Target, a BON domain-containing protein from Thioclava: MTENGDEKDVRVVRSDLAEPSRPEGYHGVEQPIMPEPPEQPDRVMRDEELSPAVKGALESDGRIDMSHVLIVVDEGVVTLKGTIGLEFQRTLADALAQEVRGVLLVQNQIEVIPA

Starting design, a 75-residue minibinder with three helices: GRLPFTEEMFRRLARALIRQVRRRLEEEGLTLEELEEFVREWVDQLARRFGLSSEREYSRLYIRLMRRVRRALRR

Structure prediction before any mutation:
């Protein structure tokens, strides 16, 4: 893969294939665009506590049709599955889930199926 | 230089990642390139969420996760 040859010793010998000479993702690390993430609790939150919290956050917003959305939580990783009618709702579901305390990652697997 | 989350959080993430990789392998299969990209997507999201500030921290996280995944896939 390209080492980017941009000088600055970007040719890191280790697993450069994993983080080559500044893929696009590098920008996100150097300049966090989002506010600081919510503080994670010191103790491990159980998935049984996280699942209803995520569902509540999505439902209380009011803009997301949850009729065909499934929420799966595994070790703090939230997977959103199912279908939704509008792309903005899919994006909003992802953003709202990420704001829930105790969530470590969100994987958005919702498909958008326009009527 | 430690990562900005606890060892317990890391272990939880690794367990979840390994379960997803195994599921994908059993259902669809994965090439090495697809596996690397899958793990990279996780690390990218973690880097954004937890504010990893250096290439060293990013690379260390990727290497640790990938090492765990590869070990888990060897029987």
């Amino acid at each position: 893969m390209t080492e980017n040859g941009d000088e600055k010793d970007v040719r890191v010998v280790r697993s450069d294939l994993a983080e080559p000479s500044r893929p696009e993702g590098y920008h996100g690390v150097e300049q966090p665009i989002m506010p600081e993430p919510p503080e994670q609790p010191d103790r491990v939150m159980r998935d049984e506590e996280l699942s209803p919290a995520v569902k509540g956050a999505l439902e209380s917003d009011g803009r997301i049709d949850m009729s065909h959305v499934l929420i799966v939580v595994d070790e703090g990783v939230v997977t959103l599955k199912g279908t939704i009618g509008l792309e903005f709702q899919r994006t909003l579901a992802d953003a709202l889930a990420q704001e829930v305390r105790g969530v470590l990652l969100v994987q958005n697997q919702i498909e958008v199926i326009p009527a | 230089g430690r990562l900005p989350f606890t060892e317990e959080m890391f272990r939880r993430l690794a367990r979840a990642l390994i379960r997803q990789v195994r599921r994908r392998l059993e259902e669809e299969g994965l090439t090495l390139e697809e596996l690397e990209e899958f793990v990279r997507e996780w690390v990218d999201q973690l880097a954004r969420r937890f504010g990893l500030s250096s290439e060293r921290e990013y690379s260390r996280l990727y290497i640790r996760l990938m090492r765990r995944v590869r070990r888990a896939l060897r029987r």

The site combined a hydrophobic patch, formed by the target's V77, L104 and L105, with an acidic edge at D74 and E75. The binder's first helix laid M9, L13 and A16 on the patch and turned R12, R15 and R19 toward the acids. Its second helix covered target L105 with W42, Q45 and L46, while binder R49 hydrogen-bonded to the target backbone at Q98 and V103.

All structures and outcomes described here were computed, and no binding was measured experimentally. Each round altered the best design so far, called the template, and was compared with it.

## Round 1: R12N and S53L

The predicted effect of R12N with S53L was strongly negative, leaving no reliable binding pose. Binder R12 had formed salt bridges with target D47 and E75, rested against V44 and hydrogen-bonded to the M45 backbone. Binder S53, in a loop, had no consistent contact. Asparagine is short and uncharged, so losing the arginine was the likelier cause, although the changes were not separated.

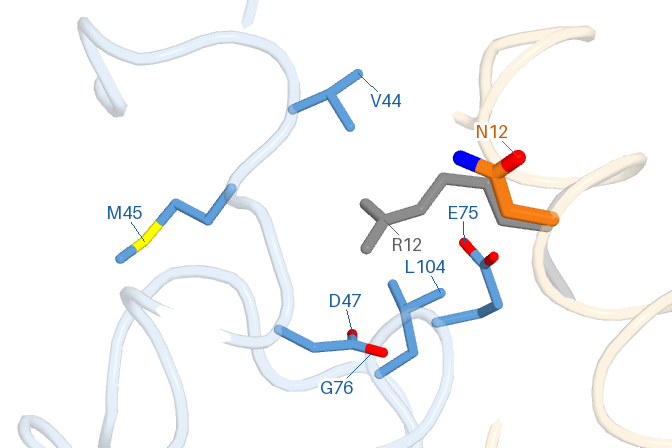
R12N near target V44, M45, D47 and E75, with the old side chain gray, the new one orange and target residues blue. Here and below, any dashes link polar atoms that lie close in one sampled model; the text follows the consensus of the predictions, so the two can differ.

## Round 2: Q45L

Q45L, in the second helix, had a large positive predicted effect and became the template. The glutamine had touched only target L105, whereas the leucine lay against both L105 and Q107. A nonpolar side chain probably covered this strand surface better. As the pose shifted, binder R12 gave up target D47 and M45 for contact with L104 and a hydrogen bond to the E75 backbone.

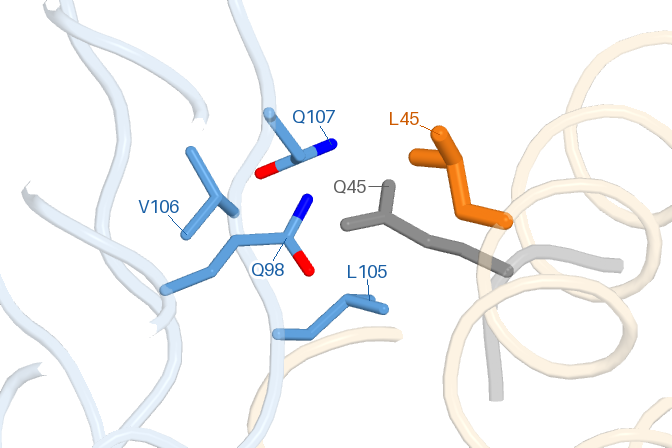
Q45L beside target Q98, L105, V106 and Q107.

## Round 3: L46E and F50I

Together, L46E and F50I had a strongly negative predicted effect, and no credible pose emerged. Binder L46 had sat on target L105, while binder F50 only grazed P38 and L104. Burying a carboxylate against leucine would be costly, though the loss of the aromatic ring may also have contributed.

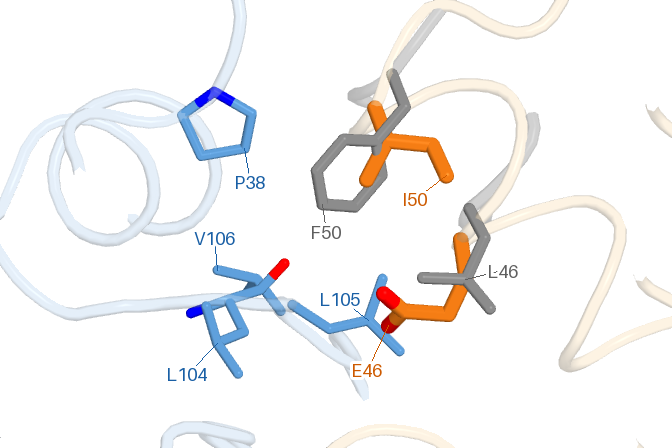
L46E and F50I, laid onto the template's pose, near target P38, L104 and L105.

## Round 4: E55G and S59Y

For E55G with S59Y, the predicted effect was neutral. Neither third-helix position held a lasting contact with the target before or after. A shift in pose brought binder A16 against target D74 without evident benefit, and the template stayed as it was.

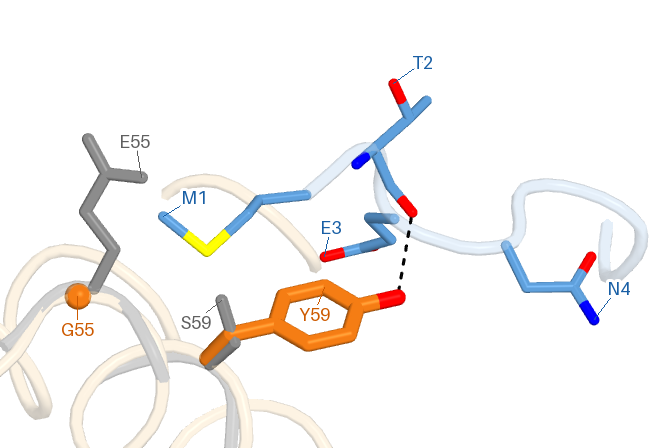
S59Y and E55G near target M1, T2, E3 and N4, with the old binder laid onto the new pose.

## Round 5: M9L

M9L produced a large negative predicted effect. The first-helix methionine had reached target Q40 and L104, but the leucine touched only L104, and the binder adopted a different pose. Both residues are hydrophobic, which suggested that methionine's longer, unbranched shape mattered here.

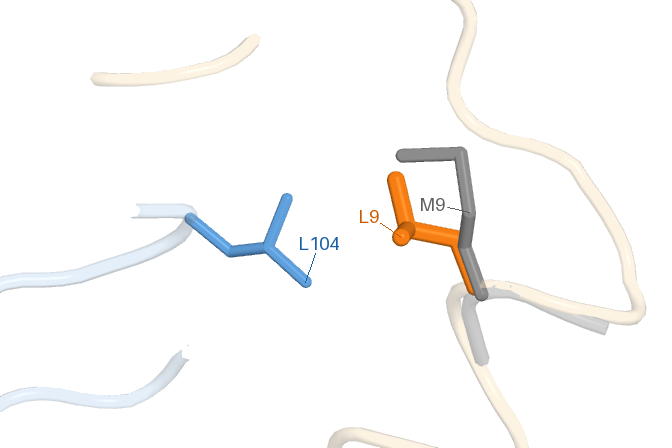
M9L beside target L104, with the old binder laid onto the new pose.

## Round 6: R49F and S54R

The pair R49F and S54R was strongly negative in predicted effect, with no dependable pose. Binder R49 had hydrogen-bonded to the target backbone at Q98, V103 and L104, while the loop residue S54 had no stable contact. Arginine can donate to several backbone carbonyls at once and phenylalanine to none, making R49F the more plausible cause.

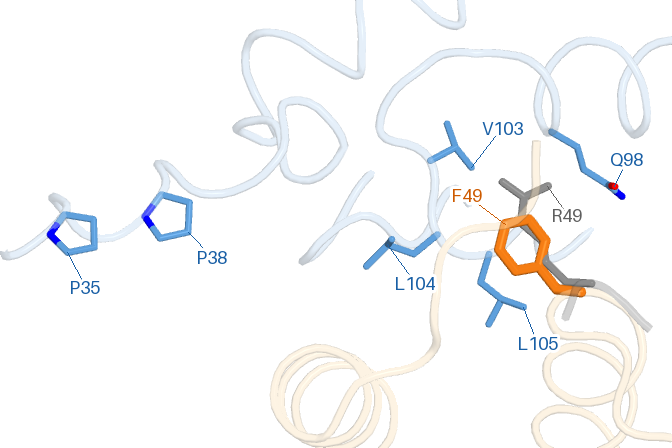
R49F near target P35, P38, Q98, V103, L104 and L105.

## Round 7: L32V

L32V was predicted to have essentially no effect and was not kept. The leucine, in the second helix, had touched target D9, a contact the shorter valine lost. Binder R12 meanwhile regained its bond to the target's M45 backbone. The D9 contact appeared dispensable.

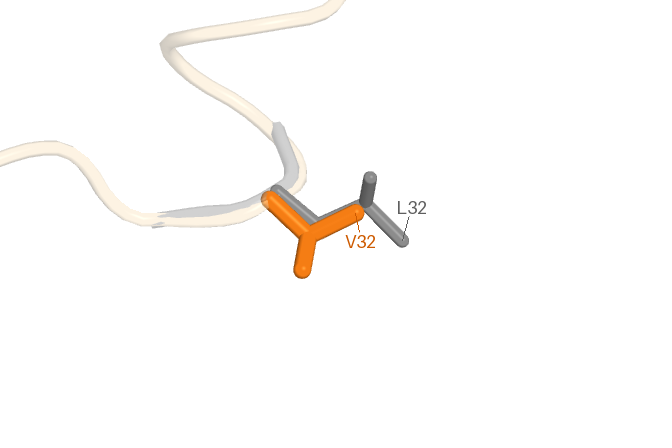
L32V, with the old binder laid onto the new pose and no target residue close enough to draw.

## Round 8: W42R and R70S

A negative predicted effect followed W42R with R70S. Binder W42 had spanned target V77, L105 and Q107. The arginine kept L105 and hydrogen-bonded to Q107 but lost V77, and binder L45 also came away from Q107. In the third helix, R70 had only brushed target V10 and R11, and serine made no persistent contact. Poorer coverage of the patch was a reasonable, though unisolated, explanation.

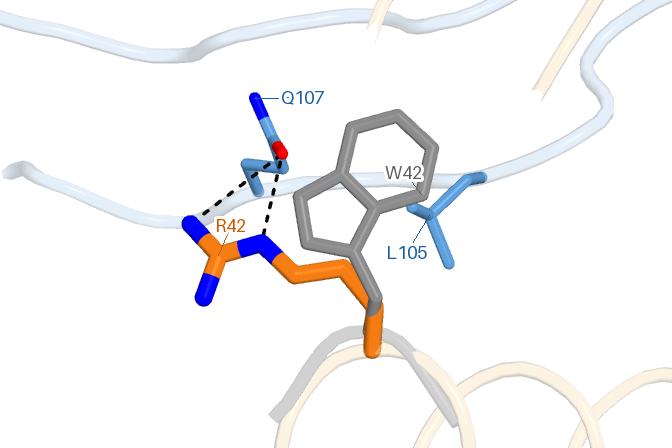
W42R beside target L105 and Q107, with the old binder laid onto the new pose.

## Round 9: R49L and E55I

With R49L and E55I, the predicted effect was sharply negative, and the binder could not be placed with confidence. Binder E55 had no regular contact to lose, whereas leucine could not reproduce the bonds from R49 to the target backbone. As in round 6, the evidence pointed to a need for hydrogen-bond donors at position 49.

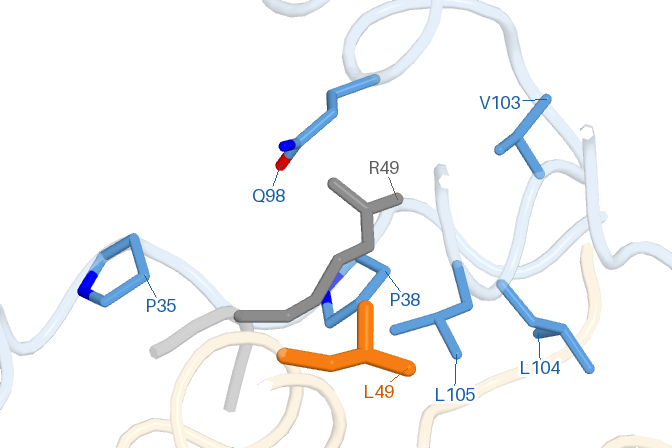
R49L, laid onto the template's pose, near target Q98, V103, L104 and L105.

## Round 10: R12L

On its own, R12L had a large negative predicted effect. The leucine still lay against target V44, E75 and L104, but the salt bridge and backbone hydrogen bond to E75 were gone. Arginine's value therefore seemed to lie in its charged tip, consistent with round 1.

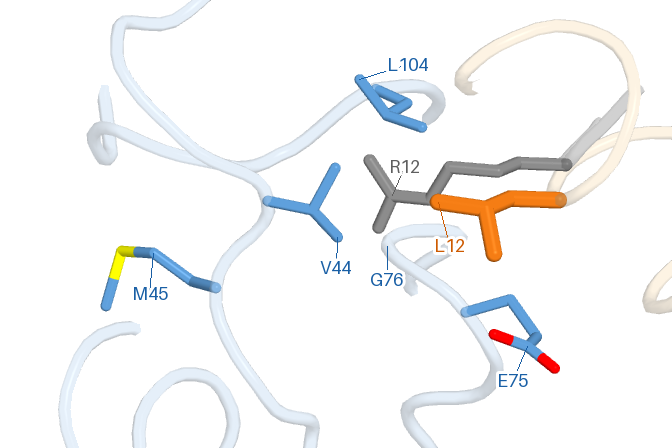
R12L among target V44, M45, E75, G76 and L104.

## Round 11: A16Y and S59Y

The predicted effect of A16Y with S59Y was strongly negative. Binder A16 had rested on target V77, and the tyrosine additionally touched D74 and E75 and hydrogen-bonded to Q107. However, the pose shifted, and binder R12 lost its bond to the E75 backbone, Q20 its bond to Q107, and W42 its contact with V77. Position 59 remained without a contact, as in round 4, so the bulky ring at 16 had probably displaced its neighbours.

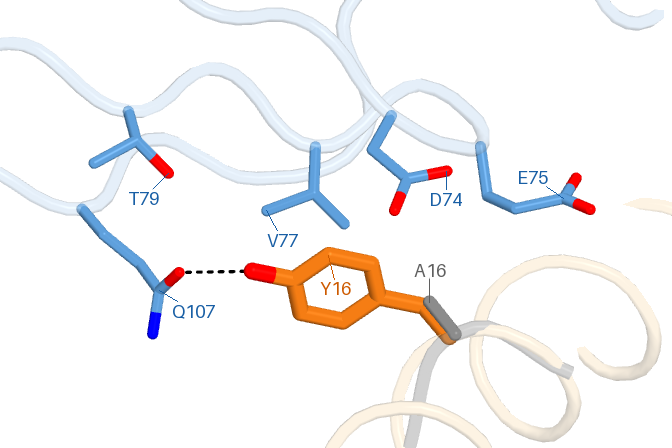
A16Y near target D74, E75, V77 and Q107, with the old binder laid onto the new pose.

## Round 12: W42F

W42F was negative in predicted effect. Phenylalanine touched the same target residues as tryptophan, V77, L105 and Q107, so the local contacts did not explain the result. Elsewhere, binder R49 lost its backbone bonds to target Q98 and V103, and binder R23 replaced R19 in pairing with target D74. The cost may have come from this reseating of the template.

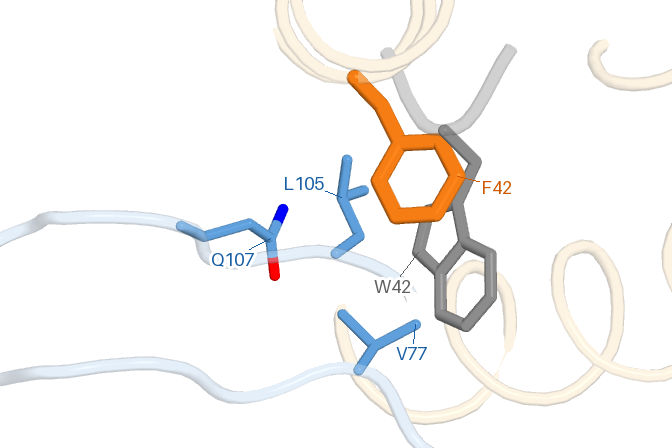
W42F against target V77, L105 and Q107.

## Round 13: D44S and E55L

D44S and E55L together had no appreciable predicted effect and were set aside. These second- and third-helix positions made no sustained contact with the target in either form, and their two negative charges seemed unnecessary.

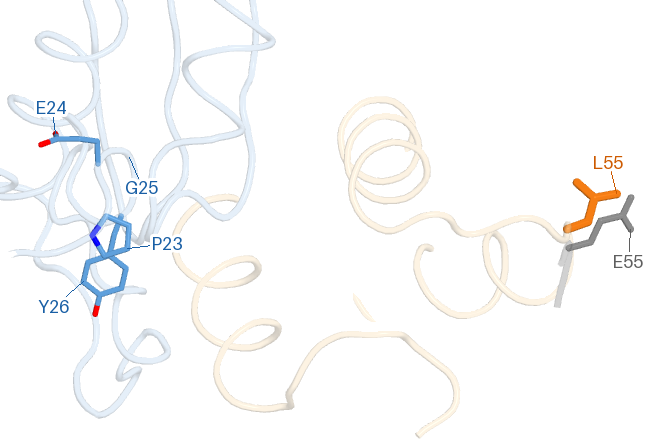
E55L near target P23, E24, G25 and Y26.

## Round 14: L45Q and R70V

Combining L45Q with R70V gave a large negative predicted effect. The restored glutamine touched target L105 and hydrogen-bonded to the V106 backbone, but it lost Q107, and binder R12 left target L104. Valine at 70 lost the arginine's marginal contacts. The result mirrored round 2, suggesting that the new hydrogen bond was a poor substitute for leucine's packing.

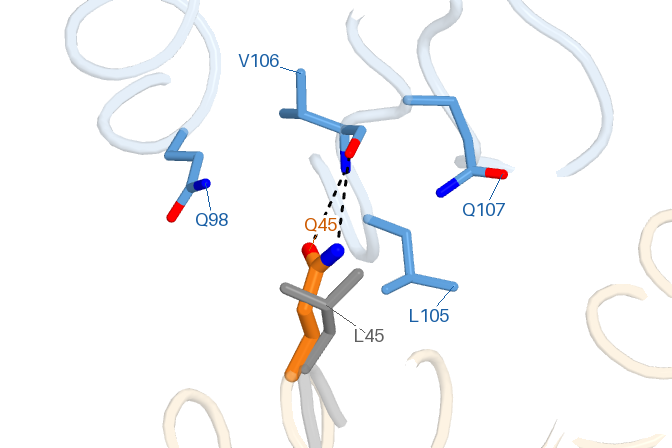
L45Q beside target L105, V106 and Q107, with the old binder laid onto the new pose.

## Round 15: E55Q

The predicted effect of E55Q was negligible, and the template was retained. Although the modelled pose differed, neither glutamate nor glutamine engaged the target consistently, in keeping with a tolerant position.

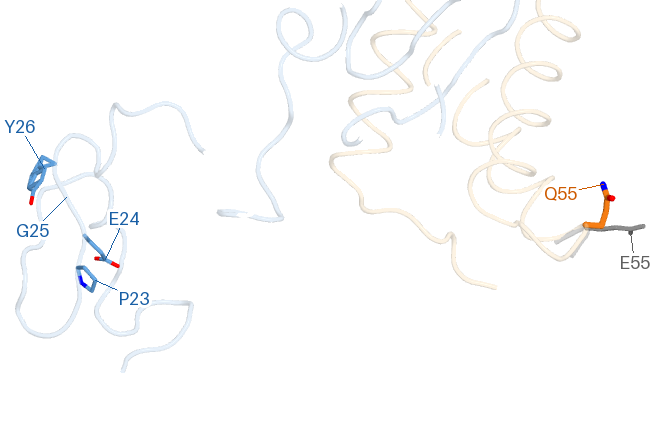
E55Q near target P23, E24, G25 and Y26.

## Round 16: E36Q and R74S

E36Q with R74S was likewise neutral in predicted effect and was not adopted. Position 36, in the second helix, had no steady partner in either form, and serine at 74 lost only a glancing contact with target E7. Binder L45 slipped off target Q107 without apparent penalty, so that contact alone probably did not explain leucine's advantage.

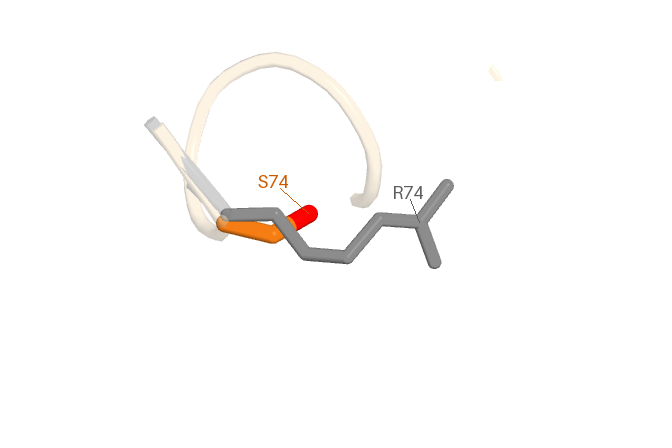
R74S, with the old binder laid onto the new pose and no target residue within drawing range.

## Round 17: L13E

For L13E, the predicted effect was strongly negative, and no convincing pose remained. Binder L13, in the first helix, had nestled against target L104 and L105. Glutamate presumably put an unpaired charge in the middle of the hydrophobic patch.

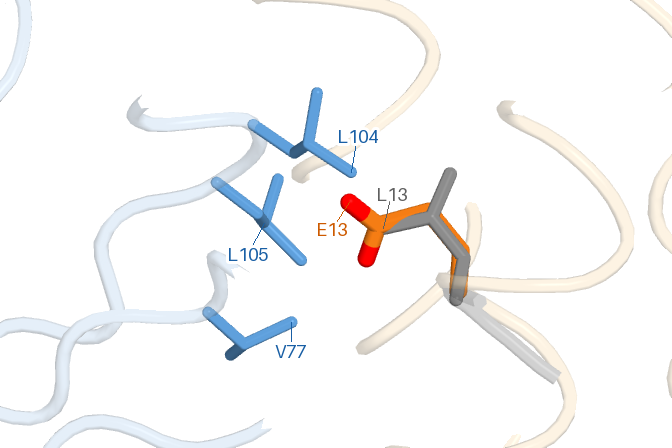
L13E, laid onto the template's pose, near target V77, L104 and L105.

## Round 18: F50Y and R70E

F50Y with R70E had a positive predicted effect, and both were carried into a new template. Where phenylalanine had made only slight contact, tyrosine lay on target P37 and hydrogen-bonded to the L104 backbone. Glutamate at 70 exchanged the arginine's faint contacts with target V10 and R11 for packing and a backbone hydrogen bond at L17. Binder R48 also reached target M34. Either new polar anchor could have accounted for the gain.

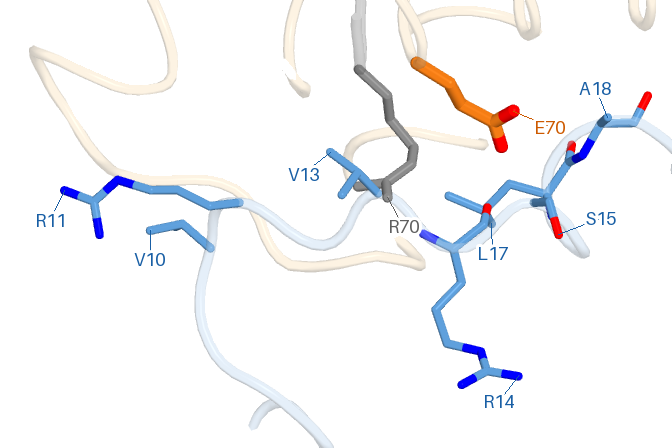
R70E near target V10, R11, R14, S15 and L17.

## Round 19: W42F

On the new template, W42F had a neutral predicted effect and was not kept. Phenylalanine held target L105 and Q107 but lost V77, and binder R48 left target M34. Unlike in round 12, binder R49 kept its backbone bonds. The changes from round 18 may have steadied the pose enough to tolerate a smaller ring.

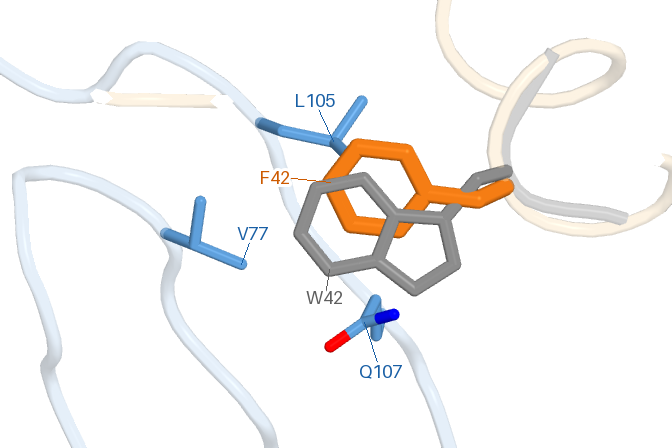
W42F near target V77, L105 and Q107, with the old binder laid onto the new pose.

## The resulting design and the target's preferences

The best design came from round 18 and carried Q45L, F50Y and R70E: GRLPFTEEMFRRLARALIRQVRRRLEEEGLTLEELEEFVREWVDLLARRYGLSSEREYSRLYIRLMRRVERALRR

Its predicted binding was far better than that of the start, and its interface was modelled with confidence. The third helix now contributed as well, with binder I63 on target P20 and binder M66 and E70 on target L17.

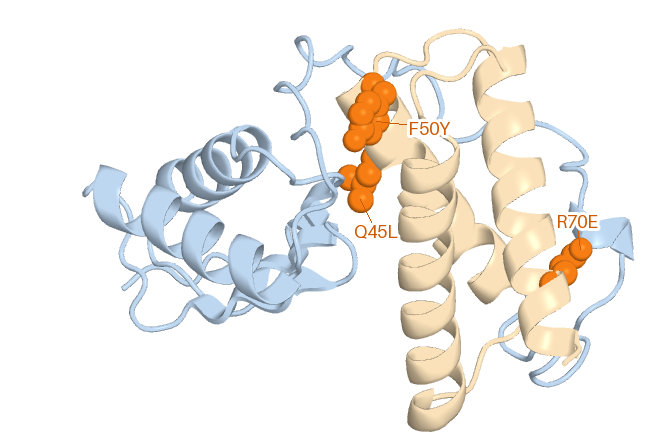
The whole final complex, with the target pale blue, the binder pale orange and the side chains changed by Q45L, F50Y and R70E as orange spheres.

The predictions favored nonpolar cover over the target's V77, L104 and L105. On the binder, this meant methionine at 9, leucine at 13, 45 and probably 46, and an aromatic ring at 42, where tryptophan was the safer choice. A small residue appeared to suit position 16.

Around this core, the predictions favored arginine at binder position 12, paired with target E75, and at 49, bonded to the target backbone at Q98, V103 and L104. Tyrosine at 50 and glutamate at 70 helped as a pair, while positions 32, 36, 44, 55, 59 and 74 appeared tolerant. The changes to avoid were those that put charge on the hydrophobic patch, crowded position 16, or replaced either anchoring arginine with an uncharged side chain.